Mutating a minibinder against a probable chorismate pyruvate-lyase

The target was a probable chorismate pyruvate-lyase from Vibrio.

Target sequence: MNQMIALYLSALRQVEWQQPETFHFPTQIARDWLLEQGSLSRLLETYCQQLNVDLFHNEVVLVDQLDDQEVALLAEEQCLLRKVVLNGDGAAWILGRTLIPQSSLSDQPHDLTRQGEVPLGITVFSSEAVRRDALQVGWAETPQGVLLARRSRLWMNHKPMLVAELFLPSAPVYTKESV

Starting binder sequence: MDLLELLKKFLKKLEDALEEVKDSDPEYLEFLKELLEVFLEFAEEAMELEADGKEEEAKRWKKMFESFFEEVLEDFESFLKRQRKQDKDERDDH

In silico complex, binder last:
């Protein structure tokens, strides 16, 4: 992990989450990316030759390391905390922070503790019992500017996990279109 | 938490890191040194904002830094757990 990734993680943790209905999307492109219901990883793959995952954190965290909203969306129990960067053709695009409650790790078709550098979204969305709810959006404020972020609860095999995603400066979501 | 307490906490953790890492992972050691420079820059900015009477901006800056520092500590603790496991495995080899 470098100091920029730590700064981005801090910004992601400080987001004031809003409902999509009240959020002012800066562009239609931003709206489409933030409201994507399927696998973000599969969408990103359409924009690059190679999507690469840098896994830099995969550890259990205790309940006192979770904030009140995280507990309310999940459960009051320890979680596996997974932190990744998704890179498209060597450019950093998405910073992901995922919380998986201990009870959500059991009885899964895939061992979620051992996903390594496989994009978690690919594993999750290959399951028949996958759905998304509690989608929230917001701005992550950094000293260099504001970045788009989203957070949602994913259900895999009827067990929840919380996925927060920060769209890094090089991400396709920020592409300017000629009109 | 006030800035001095954050500095003391960081320096104590940095001392522990230097003892554990010095011969094992020079790249992570360099990362920790770079973080100290970033920490000092944050501290200077917060003091300048307070001196200029920009108290609300200084408060937001300190909160951002505190959260940044917590992320660094979380990564450092994870690194130490991996390092201790690696050292144990090497000690068990012939």
């Amino acid at each position: 992990m470098n100091q920029m990734i730590a700064l981005y993680l801090s910004a992601l943790r400080q987001v004031e989450w809003q409902q999509p209905e009240t959020f002012h999307f800066p562009t239609q492109i931003a709206r489409d990316w933030l409201l994507e219901q399927g696998s973000l990883s599969r969408l990103l793959e359409t924009y690059c030759q190679q999507l690469n995952v840098d896994l830099f954190h995969n550890e259990v965290v205790l309940v006192d390391q979770l904030d009140d909203q995280e507990v309310a969306l999940l459960a009051e129990e320890q979680c596996l905390l997974r932190k990744v960067v998704l890179n498209g053709d060597g450019a950093a695009w998405i910073l992901g922070r995922t919380l998986i409650p201990q009870s959500s790790l059991s009885d899964q078709p895939h061992d979620l503790t051992r996903q390594g550098e496989v994009p978690l979204g690919i594993t999750v969305f290959s399951s028949e019992a996958v759905r998304r709810d509690a989608l929230q959006v917001g701005w992550a404020e950094t000293p260099q500017g504001v970045l788009l972020a989203r957070r949602s609860r994913l259900w895999m095999n009827h067990k929840p996990m919380l996925v927060a995603e920060l769209f890094l400066p090089s991400a396709p979501v920020y592409t300017k279109e000629s009109v | 938490m006030d800035l001095l307490e954050l500095l003391k906490k960081f320096l104590k953790k940095l001392e522990d890191a230097l003892e554990e890492v010095k011969d094992s992972d020079p790249e992570y050691l360099e990362f920790l040194k770079e973080l100290l420079e970033v920490f000092l820059e944050f501290a200077e900015e917060a003091m300048e904002l307070e001196a200029d009477g920009k108290e609300e901006e200084a408060k937001r800056w300190k909160k951002m830094f505190e959260s940044f520092f917590e992320e660094v500590l979380e990564d450092f603790e994870s690194f130490l757990k991996r390092q201790r496991k690696q050292d144990k495995d090497e000690r068990d080899d012939h």

All structures and binding effects described here were computed, not measured.

1. The first step was F31S/E71K, in binder helices 2 and 3. The starting design had no reliable pose, so what Phe31 and Glu71 touched was unknown. The resulting binder was predicted to grip the target less firmly. It could not be placed reliably either, leaving the loss unexplained.

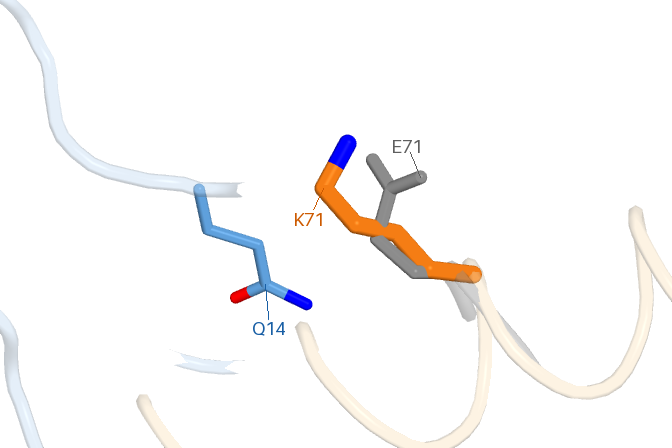
E71K near target Gln14, with the old binder laid onto the new pose (old side chain gray, new one orange, target residues blue). Each close-up shows one of several predicted models, with close polar atoms joined by dashes; some don't hold up in repeat predictions, and the text doesn't count them.

2. L35D/E71K paired the same charge reversal with an acid in place of binder Leu35, whose contacts were also unknown. The prediction was a looser binder than the running best. No dependable pose emerged, and neither mutation could be blamed alone.

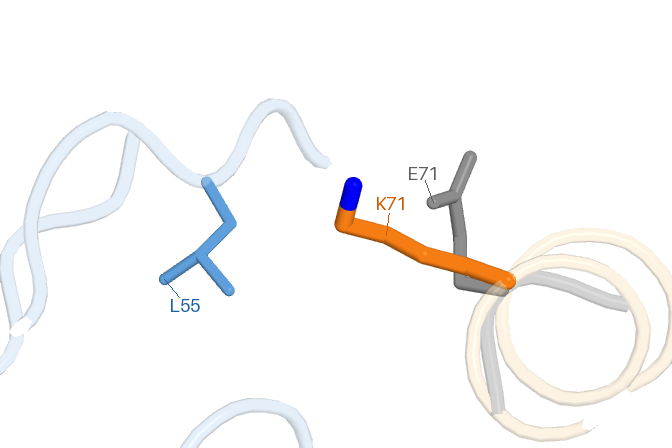
E71K near target Leu55, with the old binder laid onto the new pose.

3. L6E/F68T made two hydrophobic binder positions polar, in helices 1 and 3, neither with assignable contacts. The pair was predicted to be detrimental to binding. The pose stayed uncertain, so contacts offered no explanation.

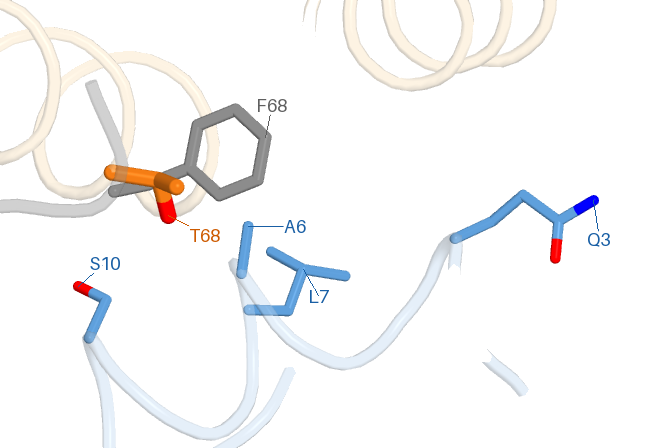
F68T with target Gln3, Ala6, Leu7 and Ser10.

4. E34M/F68I/E71I replaced two binder glutamates and a phenylalanine, all without known partners. With these in place, the target was predicted to be engaged worse than by the running best. The added hydrophobic surface did not settle the pose.

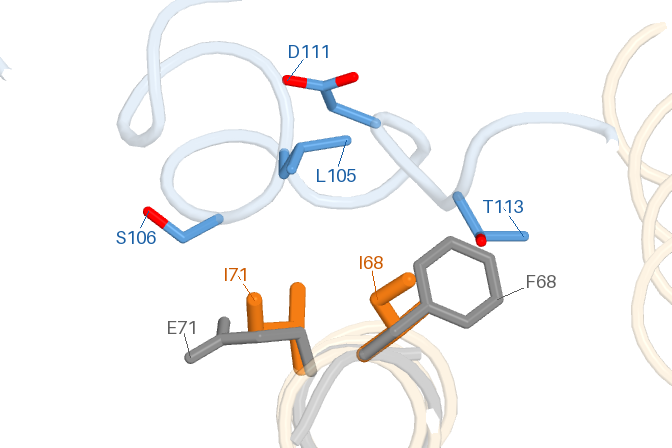
E71I and F68I near target Leu105, Ser106, Asp111 and Thr113, with the old binder laid onto the new pose.

5. F42M/M64K changed binder Phe42 in helix 2 and Met64 in helix 3, again with undefined contacts. The computed grip was less firm than that of the running best, still the starting design. There was no trustworthy pose to interpret.

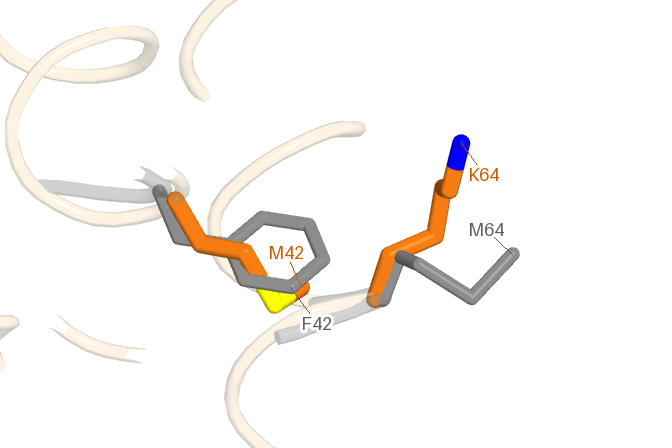
M64K and F42M, with the old binder laid onto the new pose and no target residue close enough to draw.

6. F42L/M64F put leucine and phenylalanine at those same positions. This binder was predicted to be far tighter and became the running best. In a now well-defined pose, its Phe64 lay against target Leu7, Ser10, Ala11 and Pro143, with a hydrogen bond from its backbone to Ser10. Binder Leu42 only grazed target Leu7 and Pro143. The ring plausibly suited this largely nonpolar patch, although the two mutations were never separated.

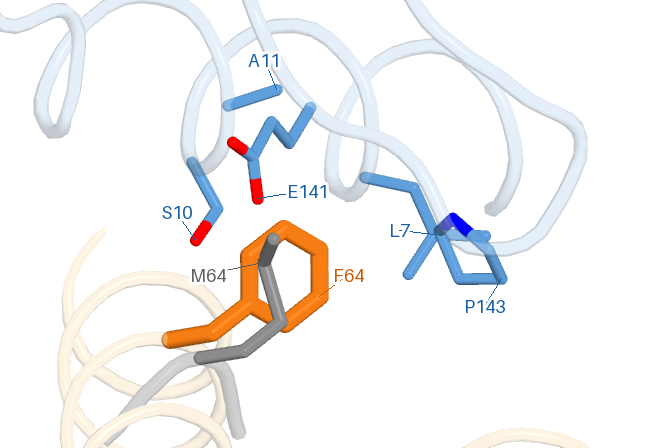
M64F with target Leu7, Ser10, Ala11, Glu141 and Pro143.

7. V72A/E74G trimmed binder Val72, which brushed target Met1 and Ala6, and binder Glu74, which formed a salt bridge with target Lys83. The pair was predicted to be highly detrimental. The pose became uncertain, perhaps because glycine both removed the bridge and destabilized helix 3.

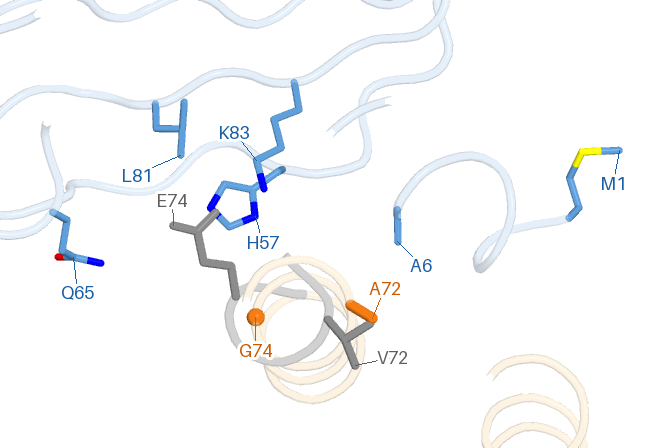
E74G and V72A with target Met1, Ala6, His57, Gln65, Leu81 and Lys83.

8. L35S/E74Q changed binder Leu35, in marginal contact with target Gln3, and neutralized the glutamate bridging to target Lys83. Modelled engagement was better than with the running best, and both mutations were kept. Binder Ser35 still only skimmed Gln3, while binder Gln74 hydrogen-bonded to Lys83 and rested against target His57. A neutral polar side chain apparently sufficed at 74, though either mutation could have supplied the gain.

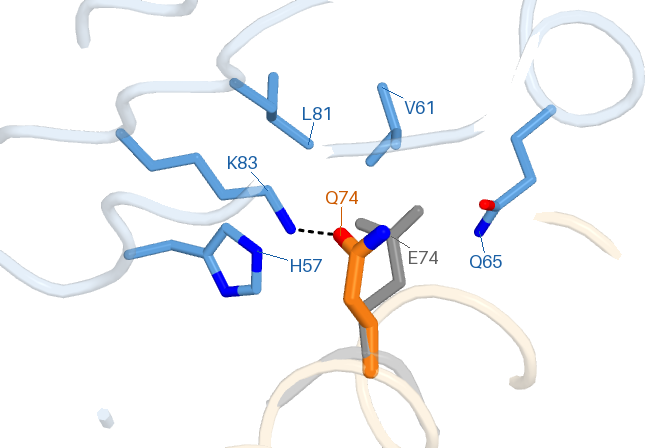
E74Q with target His57, Val61, Gln65, Leu81 and Lys83.

9. S67T/D75K altered binder Ser67, which packed against and hydrogen-bonded to target Ser10, and binder Asp75, which lay against target Met1. The variant was predicted to hold the target far less firmly than the running best. It had no reliable pose. Reversing the charge at 75 may have been unfavorable, but that mutation was not tested alone.

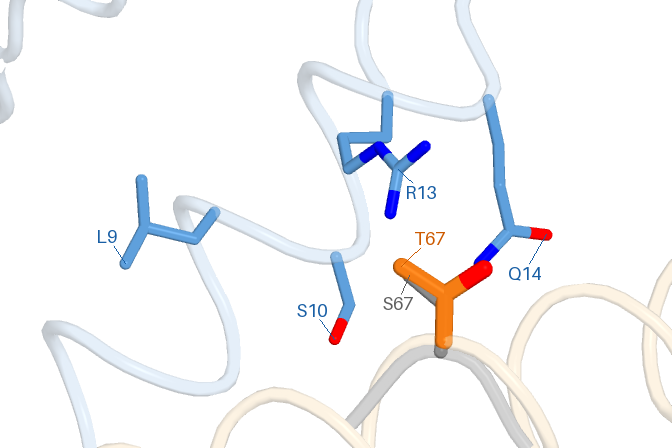
S67T with target Leu9, Ser10, Arg13 and Gln14.

10. E34Q/K63Q/E71F replaced three charged binder residues. Glu34 had contacted target Gln3, Lys63 had grazed target Gln14, and Glu71 had packed against target Ala6 and Leu9 while forming salt bridges with Arg13 and Lys83. The prediction was a far looser binder than the running best. The defined pose disappeared, plausibly because phenylalanine could not pair with those two positive charges.

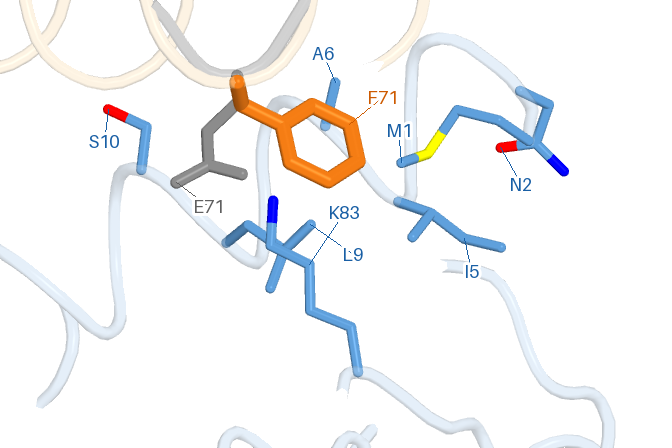
E71F with target Met1, Asn2, Ile5, Ala6, Leu9, Ser10 and Lys83, the variant laid onto the earlier design's pose.

11. S67T/F68T changed two binder residues that hydrogen-bonded to target Ser10. Phe68 did so through its backbone and also covered target Ala6 and Leu7. The pair was predicted to be strongly detrimental. Both threonines bonded to Ser10, Thr67 added a bond to target Gln14, and Thr68 still reached Ala6 and Leu7, but binder Gln74 left target His57. Threonine probably replaced the ring's broad nonpolar surface poorly.

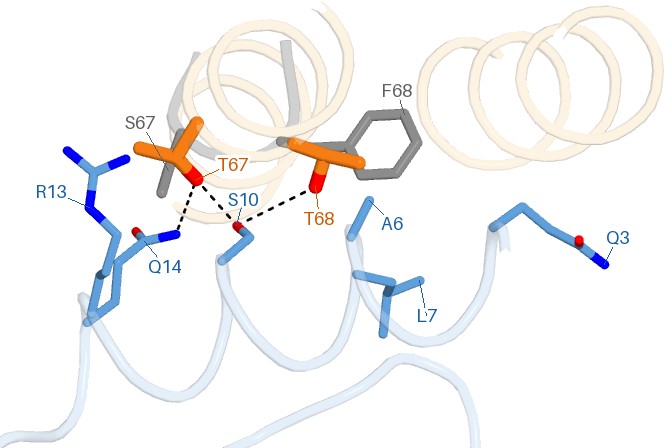
F68T and S67T with target Gln3, Ala6, Leu7, Ser10, Arg13 and Gln14.

12. K63R/F64P replaced binder Lys63, lightly touching target Gln14, and the ring seated on target Leu7, Ser10, Ala11 and Pro143. Predicted engagement was worse than with the running best. Binder Arg63 still only brushed Gln14, and Pro64 kept just the backbone bond to Ser10. Binder Trp61, Glu70 and Glu71 lost contact with target Pro143, Arg13 and Ala6, respectively. Besides removing the ring, proline may have distorted helix 3.

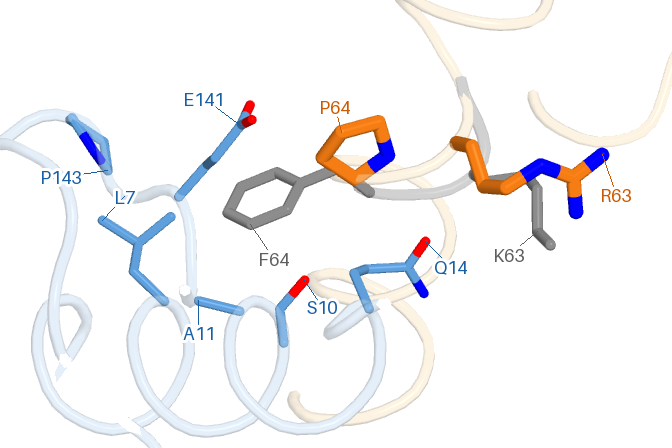
F64P and K63R with target Leu7, Ser10, Ala11, Gln14, Glu141 and Pro143.

13. E70N/E71I removed both binder acids paired with target Arg13, including Glu71's bridge to target Lys83. The computed grip was far weaker than the running best's. Binder Asn70 found no lasting partner, and Ile71 lay against target Ala6, Leu9 and Ser10. The pose shifted, separating binder Gln74 from target His57 and Lys83 and breaking binder Ser78's hydrogen bond to target Glu59. Nonpolar packing seemingly could not replace the salt bridges.

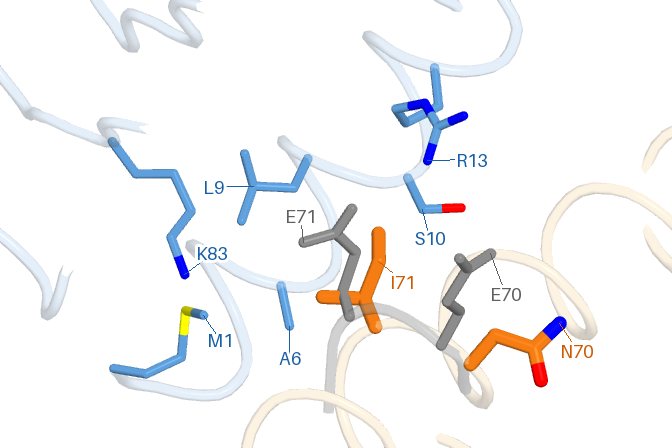
E71I and E70N with target Met1, Ala6, Leu9, Ser10, Arg13 and Lys83.

14. E34I/S67T/K81R changed the binder residues meeting target Gln3, Ser10 and Glu59, respectively. The variant was predicted to bind more tightly and became the running best. Binder Ile34 kept the Gln3 contact, and Arg81 kept lysine's salt bridge to Glu59. Binder Thr67 packed against target Ser10 and Arg13, its hydrogen bond moving to Gln14. Its extra methyl may have improved the fit, but S67T had also appeared in two much weaker variants, so the credit remained shared.

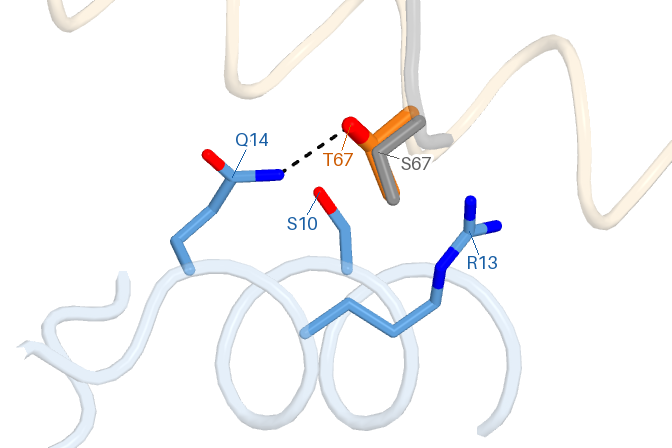
S67T with target Ser10, Arg13 and Gln14.

15. S24G/R60K changed a binder loop serine and a helix 3 arginine, neither in sustained contact with the target. Modelled engagement was worse than with the running best. Binder Lys60 gained a salt bridge to target Glu141, so the contacts did not explain the loss.

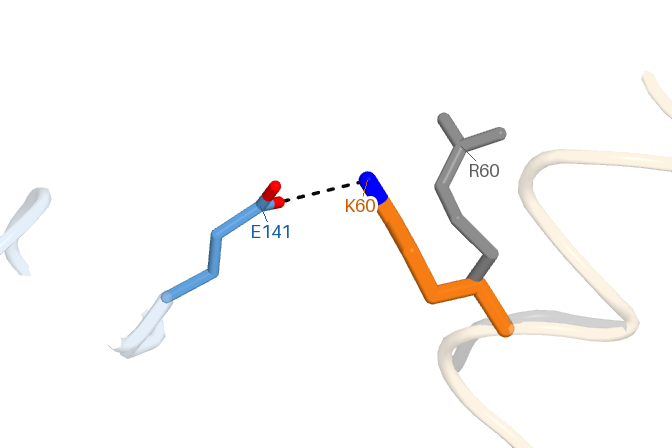
R60K with target Glu141.

16. K63E/F64W reversed the charge of binder Lys63, by now packed against target Gln14, and enlarged the ring on the target's Leu7, Ser10, Ala11 and Pro143 patch. The target was predicted to be engaged far worse than by the running best. Binder Glu63 only grazed Gln14. Binder Trp64 lost target Ala11, reached Gln14 and hydrogen-bonded to the backbone of target Glu141. Tryptophan may have been too bulky, or the charge reversal may have been costly.

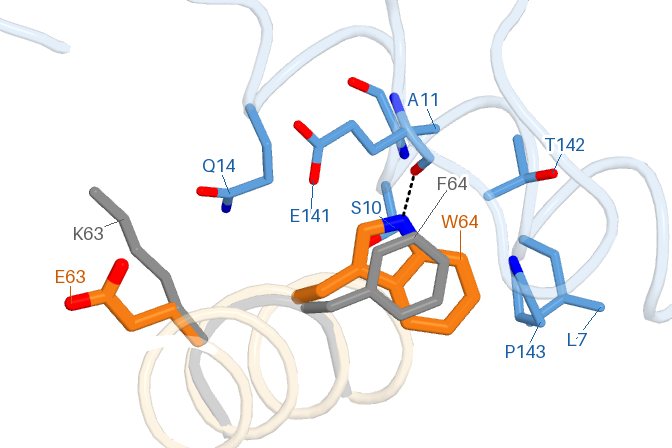
F64W and K63E with target Leu7, Ser10, Ala11, Gln14, Glu141, Thr142 and Pro143.

The best design overall came from step 14. It carried E34I/L35S/F42L/M64F/S67T/E74Q/K81R and was predicted to bind far better than the start, with a confidently modelled interface.

Final sequence: MDLLELLKKFLKKLEDALEEVKDSDPEYLEFLKISLEVFLELAEEAMELEADGKEEEAKRWKKFFETFFEEVLQDFESFLRRQRKQDKDERDDH

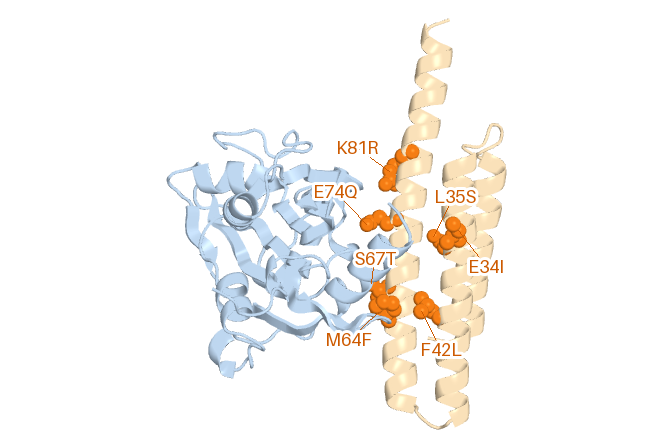
The final complex, with the target pale blue, the binder pale orange and side chains that differ from the start as orange spheres.

The predictions favored a binder that laid helix 3 along the target's N-terminal helix. Its nonpolar center was Phe64, on target Leu7, Ala11 and Pro143, and Phe68, on target Ala6 and Leu7. Binder Trp61 also covered Pro143, while binder Phe31, Ile34 and Val38 gathered around target Gln3.

Around that center, the favored binder had a small hydroxyl side chain at 67 for target Ser10 and Gln14, and acids at 70 and 71 for target Arg13, the latter also reaching Lys83. Glutamine at 74 met target His57 and Lys83, and serine at 78 and a positive charge at 81 met target Glu59.

Mutations always came in groups, so individual blame is inferred, but the predictions argued against proline, lysine or tryptophan at 64, smaller residues at 68, losing the acid at 71, glycine at 74 and lysine at 75.